The binder covered a patch of a Bacilli histidinol-phosphatase made mostly of three stretches of loop, with a few helix residues at the edges. The surface mixed small hydrophobic and aromatic side chains with charged groups and exposed backbone. The binder was a 120-residue nanobody, and I number both chains sequentially, without an antibody numbering scheme.

Target sequence: MGYYDQHMHTHFSPDSAESFENYLEETDGILVTTEHLDFHDAYNGGVDTVLDYAAYSEKIDTLNAVHDGRIRRGIEVGYTPESHTQIESYLEGKAFDVILLSVHQNGLYDYLQPIIDEMDPKAVMKEYFELCTEAVRQVDGANVFAHFDYGIRRLPVTADDLREFEPELKELLKEILAKEMALELNTRSMYEYKNADLYRYMIGLYLEMGGTRFSLGSDAHSIKKYRYHFNDAIALLREFGVTGLTQFKDRIAYTEPI

Starting nanobody: EVQLAESGGGLVEPGGSLRLSCAASGRTISNYYMGWGRQAPGKQRELVATINVGGYSSYVDSVKGRFTISRDNAKNTVYLQMNSLKPEDTAVYYCNAKEADDGDFISGSWGQGTQVTVSS

Predicted structure:
Amino acid sequence: MGYYDQHMHTHFSPDSAESFENYLEETDGILVTTEHLDFHDAYNGGVDTVLDYAAYSEKIDTLNAVHDGRIRRGIEVGYTPESHTQIESYLEGKAFDVILLSVHQNGLYDYLQPIIDEMDPKAVMKEYFELCTEAVRQVDGANVFAHFDYGIRRLPVTADDLREFEPELKELLKEILAKEMALELNTRSMYEYKNADLYRYMIGLYLEMGGTRFSLGSDAHSIKKYRYHFNDAIALLREFGVTGLTQFKDRIAYTEPI
Amino acid sequence: EVQLAESGGGLVEPGGSLRLSCAASGRTISNYYMGWGRQAPGKQRELVATINVGGYSSYVDSVKGRFTISRDNAKNTVYLQMNSLKPEDTAVYYCNAKEADDGDFISGSWGQGTQVTVSS
């Protein structure tokens, strides 16, 4: 039962066509999906992206009856200040094994939209990291801070540029530590968006501040990206002397050796 | 490439109902995130309803409770049931299709549109 992918999507998310059944063919181990929750989703013109929890849970219960209970429930919560109350109301009374916290948008645009290319990169970075810190402060009960670099994926940011924002990153990491969250290594960000050097910097900073909890996720939306570049991400963690990944069941952390 | 053809628009009195259809061709929509947008005179096009691959629908606040999006993958068709229509719903309505694979923000395809006019 080793470590498993803690960030992936099925057709219960609007941007994936993938099924549980296809992922189940890829592994006999633990399978968790982390479906989108993005109120007033700017990428989709302001319509709400809401996980149908009843249908999601029923599907998992049905599959678990024949797969020895190895499927876990997850959600990827997209934070905006305007949706904070809606997020709290949504999560109330719902069982999840892992809750990811993300910042995808600022309420006007999603950070992956082409309009970002027309903006001042340093202004975007400042806004994004401030929103990330706010998200961690405001949302209780999240387990993993997802893809810290989402808001800069379109920007030509180097590790030197990121160092300029070290005070902002330290403030974010301070809040992550205070909430006992894991920091995600997102292999899509690292190897598709070519941000592995940014993650090297962030890992170093997180460890320097006393961080110990790392999560590993591919952000897969199909089986093509299931465990995408996991060997490379683990090798990077081992360069820092990290010997385990933090995984979650019933929102309780445990460590798997790597 | 997916092609989209809308139908079912027309003139309707306030409080009335219309059902729009979007027939897709060239590709099957089973792997597509589908939607309806509208463009009122002098305004930018806005999405009003979406339906993902799994059949889960979302709406903007202005149409919640009045509009229902649905899909029939066997007929390669998406529908918009519009109830309790208001004059501000007057617009050209366009079907939208985005490929829902690998989480990429792929440019959507839009149809030619169908006019909906709500007036007494």

All the structures and binding outcomes here came from computation, and none was measured.

The first variant was Y33L in CDR1, and relative to the starting nanobody it was predicted to be a better binder. Tyr33 had rested against the target's Pro14 and Asn44 and hydrogen bonded to Asn44. Leucine kept only the Pro14 contact, so the hydrogen bond was evidently dispensable, and a compact aliphatic group may have suited the proline ring better. This became the working design.

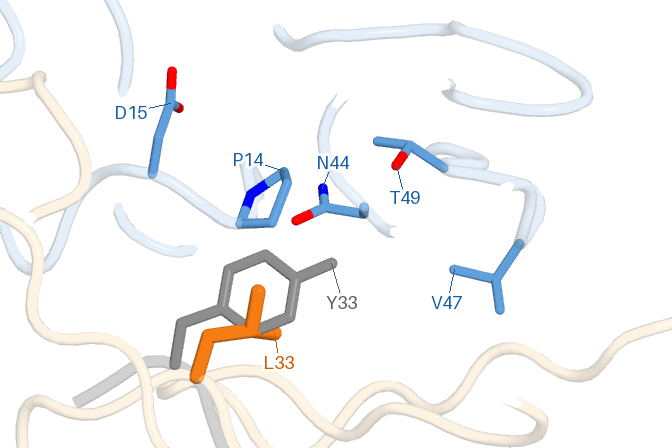
Y33L is shown near target Pro14, Asp15 and Asn44, with the old side chain gray, the new one orange and target residues blue. Each close-up shows one of several predicted models, with close polar atoms joined by dashes; only those that persist from model to model count as bonds in the text.

For D102E with F105N, both in CDR3, the modeled complex suggested much looser binding than for the working design. Asp102 had hydrogen bonded to the target's Arg188 and Ser222 and formed a salt bridge with Lys225, while Phe105 had lain against Pro14, Asp15 and Tyr43. Neither replacement could be placed reliably. Lengthening the acid or losing the aromatic ring could each have hurt, so the blame could not be divided, and the pair was dropped.

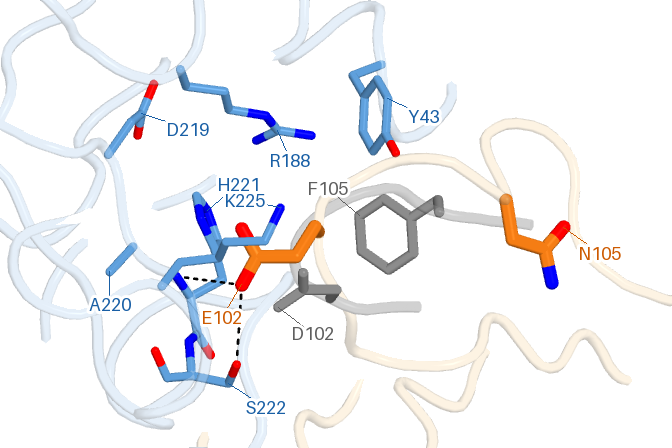
D102E and F105N are shown with target Tyr43, Arg188, His221, Ser222 and Lys225.

The predicted effect of T50K in CDR2 plus D104N in CDR3 was far weaker binding. Thr50 had only grazed the target's Val47, and Asp104 had sat near the like charge of Glu192. Removing that repulsion sounds helpful, but it came together with a long, charged side chain beside a hydrophobic residue. The model gave no dependable arrangement to tell the effects apart, and neither mutation was kept.

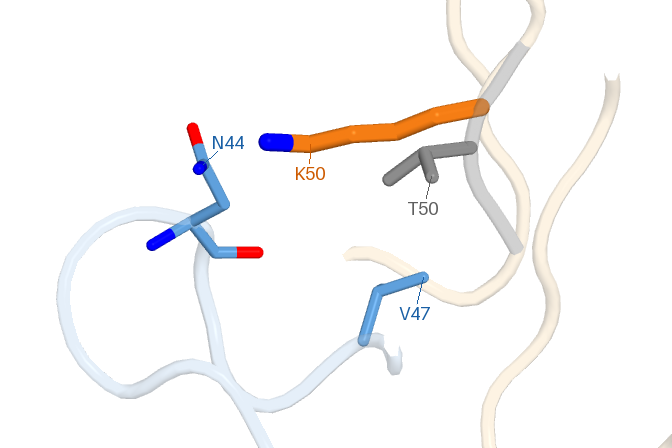
T50K is shown beside target Asn44 and Val47.

Bearing T50P and S58T in CDR2, the nanobody was predicted to bind less strongly. Besides the light touch of Thr50, the target's Val47 had been in contact with Ser58, which also hydrogen bonded to the backbone of Asp48. The new geometry was uncertain. Proline can distort a strand and threonine adds a branch near the backbone, so either might have disturbed the fit, and both were discarded.

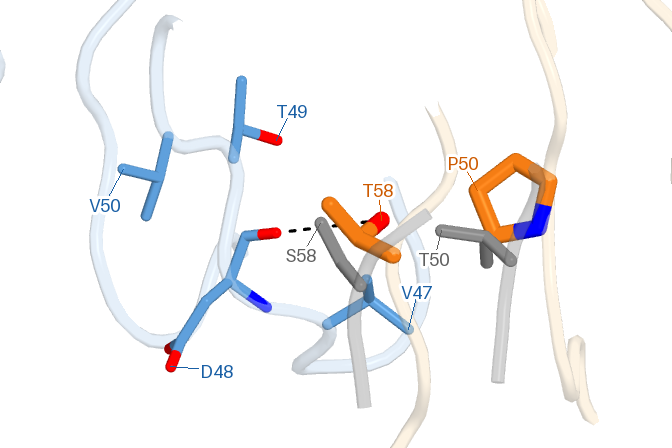
S58T and T50P are shown with target Val47, Asp48, Thr49 and Val50.

With F105I alone, binding was expected to be poorer. Isoleucine preserved the hydrophobic character of Phe105, but the model could not settle where it sat. My inference was that spanning the target's Pro14, Asp15 and Tyr43 took a broad, flat ring, which a branched aliphatic side chain could not imitate.

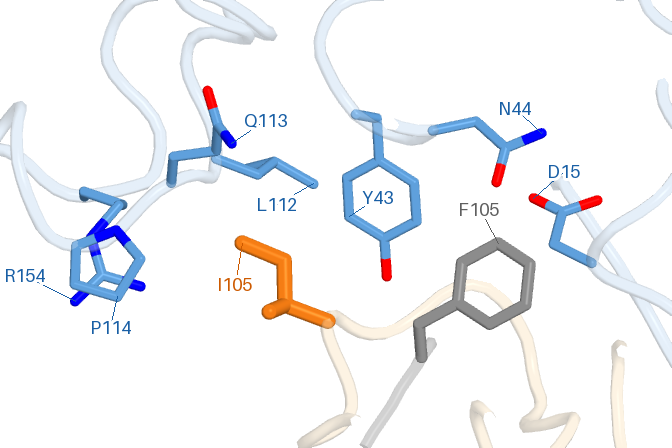
F105I is shown with nearby target residues including Asp15, Tyr43 and Asn44.

Following F105Q, the complex was computed to be less stable. Glutamine still reached the target's Tyr43 but gave up Pro14 and Asp15. This fitted the idea that the ring mattered because it covered several residues at once, and Phe105 stayed.

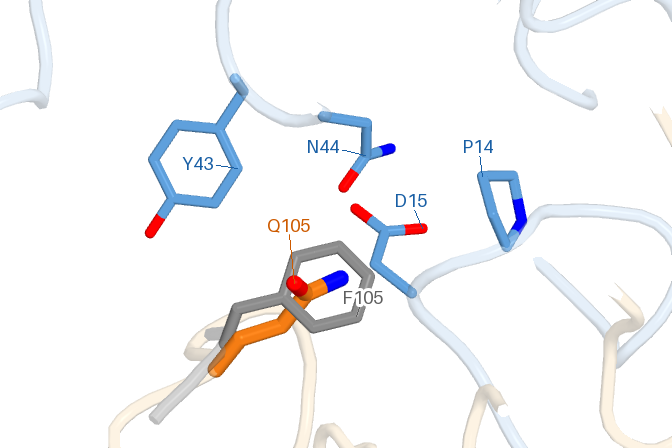
F105Q is shown with target Pro14, Asp15, Tyr43 and Asn44.

Compared with the working design, S58R made the nanobody a much poorer binder in the prediction. Serine had fitted against the target's Val47 and the Asp48 backbone, whereas arginine had no trustworthy placement. The target's nearby Asp48 and Asp52 might have looked inviting for a positive charge, but arginine was probably too large for a position so close to the loop.

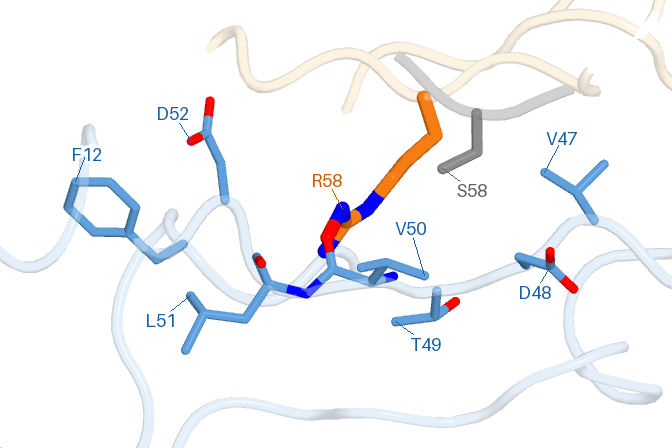
S58R is shown with target Phe12 and the stretch from Val47 to Asp52.

For V53I in CDR2, the model pointed to greatly loosened binding. Val53 had nestled against the target's His11 and Ala17, and with isoleucine the pose became uncertain. The mutation added only one carbon, which suggested very little spare room there, although no clash could be shown directly. Valine was retained.

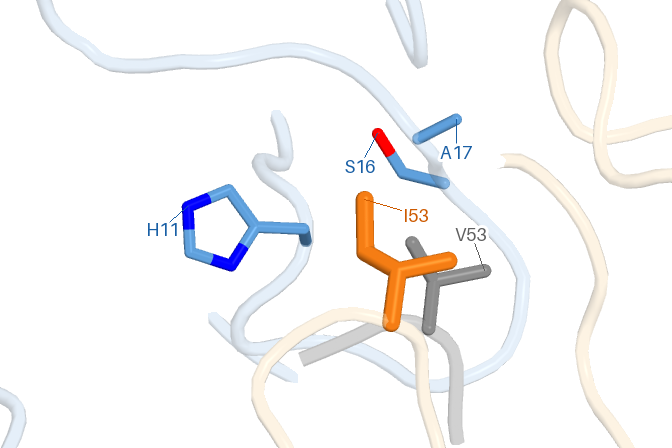
V53I is shown next to target His11, Ser16 and Ala17.

The computed effect of T50R was much weaker binding, and it too was set aside. The faint contact between Thr50 and the target's Val47 gave way to a structure too uncertain to read. As a single mutation, this was cleaner evidence than the lysine pair that a long, positive side chain did not suit the position. A residue that contributes little contact may still have little room to grow.

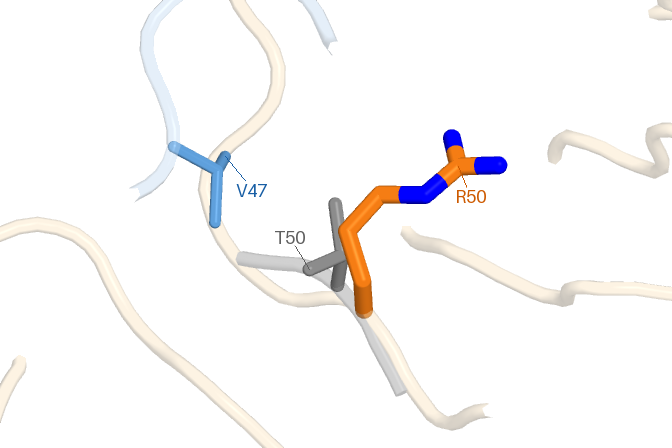
T50R is shown beside target Val47.

Carrying A100I in CDR3, the nanobody was predicted to bind far more strongly. Ala100 had touched the target's Asp15, and isoleucine extended the contact to Ser16. The binder's Asp102 also gained hydrogen bonds to the backbone of His221 and Ser222, though it came near the like charge of Glu192. Two contacts were lost, from binder Leu47 to target Asn44 and from binder Asn52 to target Pro14. The larger side chain plausibly filled a gap and steadied CDR3, and it joined Leu33 in the working design.

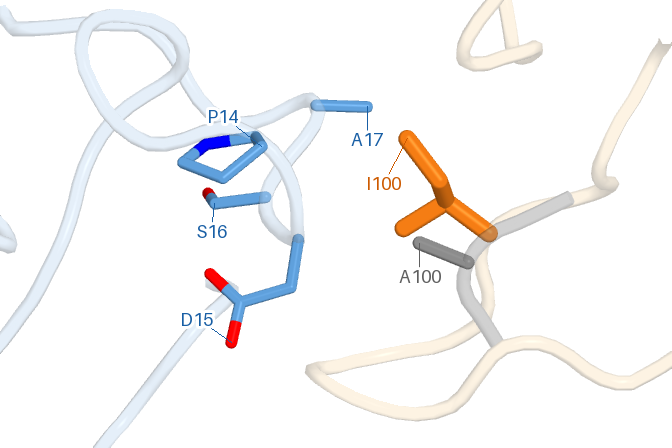
A100I is shown with target Pro14, Asp15, Ser16 and Ala17.

When D102A was made, binding was expected to be poorer. Asp102 had by then formed salt bridges with the target's Arg188 and Lys225, along with hydrogen bonds at His221 and Ser222. Alanine kept just the backbone hydrogen bond to Arg188, and a new contact between binder Phe105 and target Asn44 apparently did not compensate. A methyl group offered little to such a polar site, and aspartate stayed.

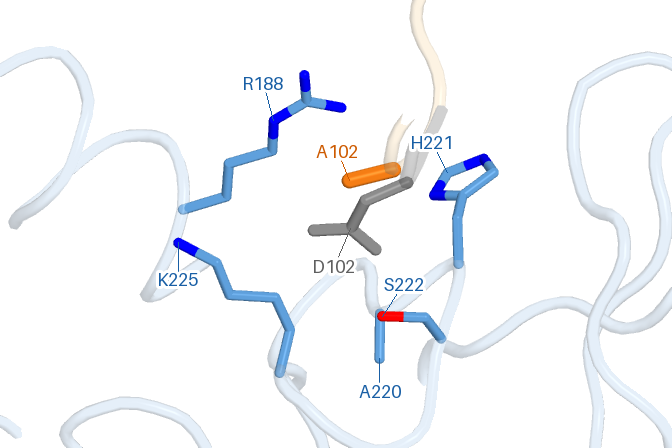
D102A is shown with target Arg188, His221, Ser222 and Lys225.

After N52T in CDR2, the modeled complex was more stable. Asn52 had hydrogen bonded to the backbone of the target's His11 and Phe12. Threonine kept the His11 bond and traded the other for contact with Pro14, while the binder's Asp102 no longer sat close to Glu192. A short side chain with both a hydroxyl and a methyl seemed well matched to exposed backbone beside a proline. Thr52 was carried forward.

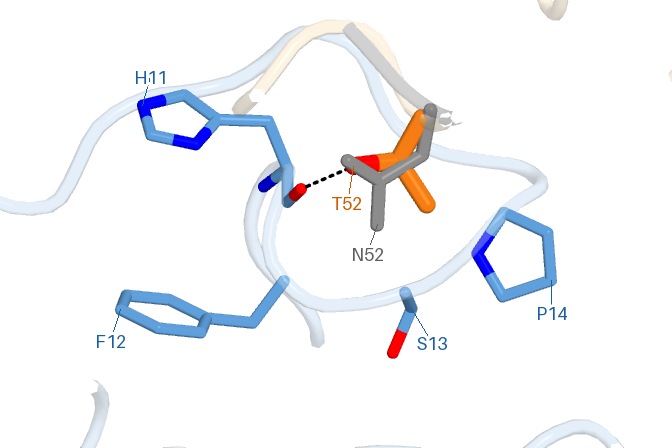
N52T is shown with target His11, Phe12, Ser13 and Pro14.

Relative to that working design, T52K gave a poorer predicted binder. Lysine lost the bond to the target's His11, but it hydrogen bonded to the backbone of Phe12 and Val50 and lay along Phe12, Ser13 and Pro14. The binder's Tyr56 also picked up target Asp52. The added contacts did not explain the decline, though confining a flexible, charged side chain may have cost more than they returned. Threonine remained.

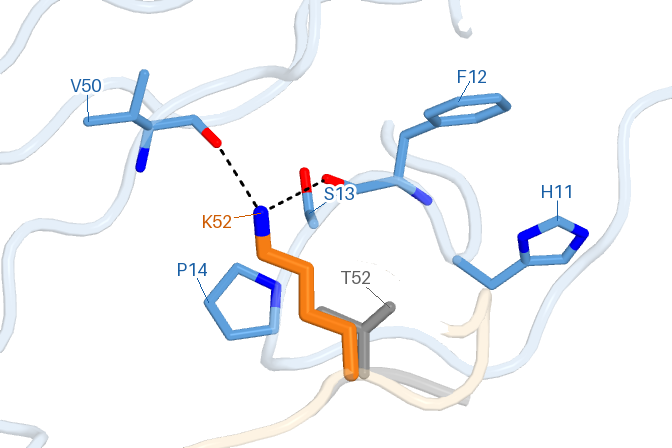
T52K is shown with target His11, Phe12, Ser13, Pro14 and Val50.

With G103A in CDR3, the model suggested that binding loosened greatly. Gly103 had made a backbone-to-backbone hydrogen bond with the target's Asp15, whereas alanine merely brushed Arg188. The damage reached CDR2, where Thr52, Val53 and Gly54 all lost their hold on target His11. New contacts from binder Asp104 to target Tyr193 and from binder Phe105 to target Gln113 suggested that the nanobody had shifted, so the mutation was rejected.

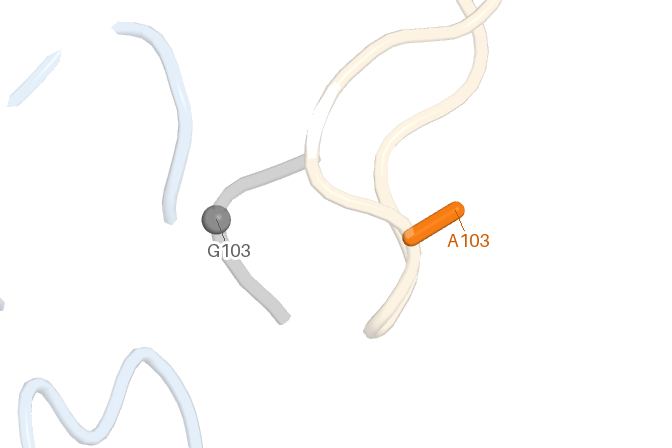
G103A is shown with the old binder laid onto the new pose and no target residue close enough to draw.

The predicted effect of G103S was much weaker binding as well. Serine made no consistent contact with the target, and the same three CDR2 contacts with His11 disappeared, although binder Tyr56 gained target Asp52. Two small side chains had now caused similar disruption. I inferred that the loop needed either the backbone angles or the close approach that glycine allows, and Gly103 stayed.

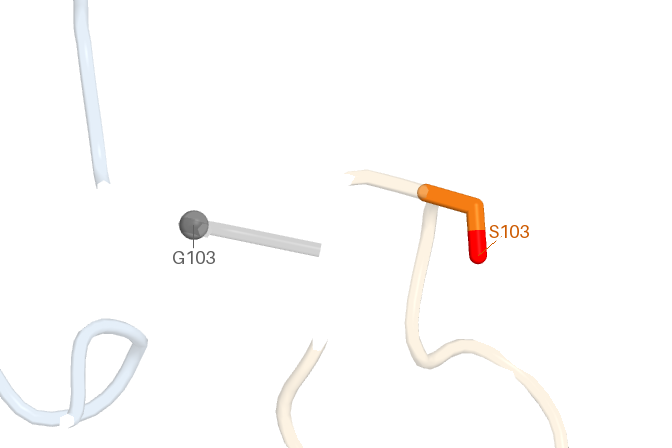
G103S is shown with the old binder overlaid on the new pose, with no target residue near enough to appear.

Bearing V53A and S58N in CDR2, the nanobody was predicted to bind more strongly. Ala53 kept the target's Ala17 and let go of His11. Asn58 exchanged serine's contacts for packing against Asp48 and Thr49 and a hydrogen bond to the backbone of target Val50. The binder's Asn31 gained Ala17, while its Leu47 lost Gly45, its Tyr59 lost a backbone bond to Asp48 and its Lys64 stopped packing against Asp48. Relief of crowding at 53 and better polar reach at 58 were both plausible, but neither was tested alone. Both entered the working design.

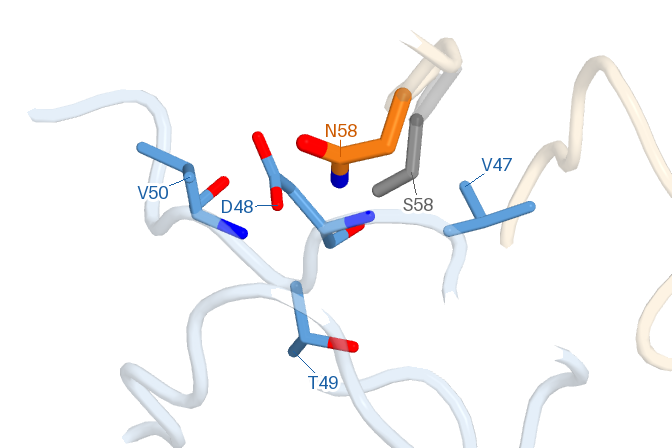
S58N is shown with target Val47, Asp48, Thr49 and Val50.

With D102G, binding was expected to be comparable to that of the working design. Glycine kept the backbone hydrogen bond to the target's Arg188 but lost both salt bridges and all contact with His221 and Ser222. Elsewhere, binder Leu33, Leu47 and Thr50 gained contacts with target Tyr43, Gly45 and Asn44, respectively. Binder Asn31 lost Ala17, Lys98 lost its bond to Asn44, and Asp101 lost its salt bridge to Lys224. Glycine's flexibility may have allowed a compensating adjustment that alanine could not make, although the two were tried in different backgrounds. With no gain, Asp102 was kept.

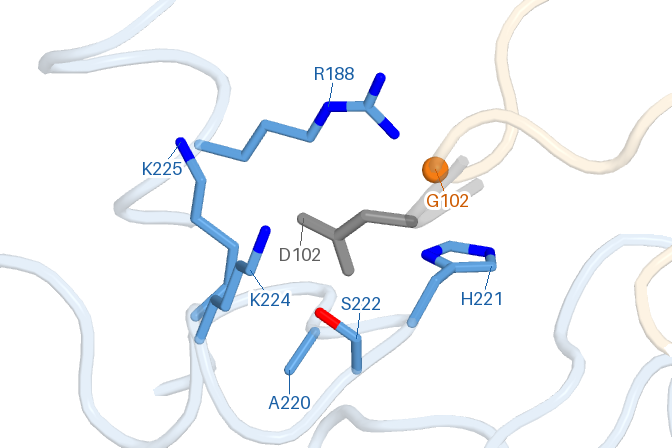
D102G is shown with target Arg188, His221, Ser222, Lys224 and Lys225.

The best design overall carried Y33L, N52T, V53A, S58N and A100I. It was predicted to bind far better than the starting nanobody, and its interface was modeled with confidence.

Final nanobody: EVQLAESGGGLVEPGGSLRLSCAASGRTISNYLMGWGRQAPGKQRELVATITAGGYSNYVDSVKGRFTISRDNAKNTVYLQMNSLKPEDTAVYYCNAKEIDDGDFISGSWGQGTQVTVSS

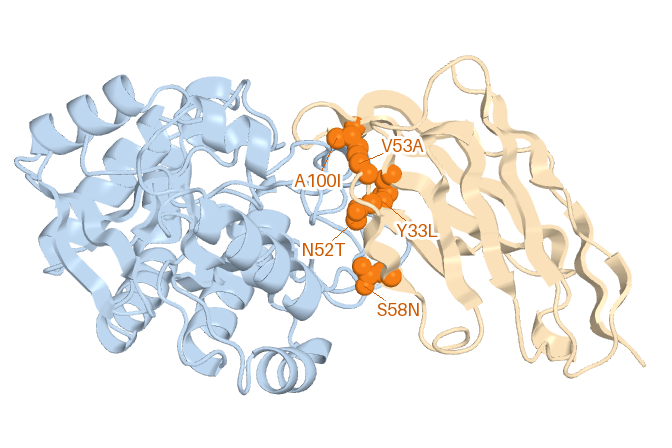
The whole final complex is shown with the target pale blue, the binder pale orange and the side chains that differ from the start as orange spheres.

For this target, the predictions favored a close fit along the loop from His11 to Ala17. On the binder, that meant leucine at 33 against Pro14, a short hydroxyl-bearing threonine at 52 for the His11 backbone, and hydrophobic bulk at 100 over Asp15 and Ser16. It also meant glycine at 103 for the backbone bond to Asp15 and an aromatic ring at 105 reaching across to Tyr43. A small residue at 53 and an amide at 58, facing target Asp48 to Val50, were favored as a pair. Aspartate at 102 suited the target's Arg188 and Lys225, though glycine did about as well, so those salt bridges did not appear essential. The predictions argued against long, positive side chains at 50, 52 and 58, extra bulk at 53, alanine at 102, loss of the ring at 105, and even a small side chain at 103.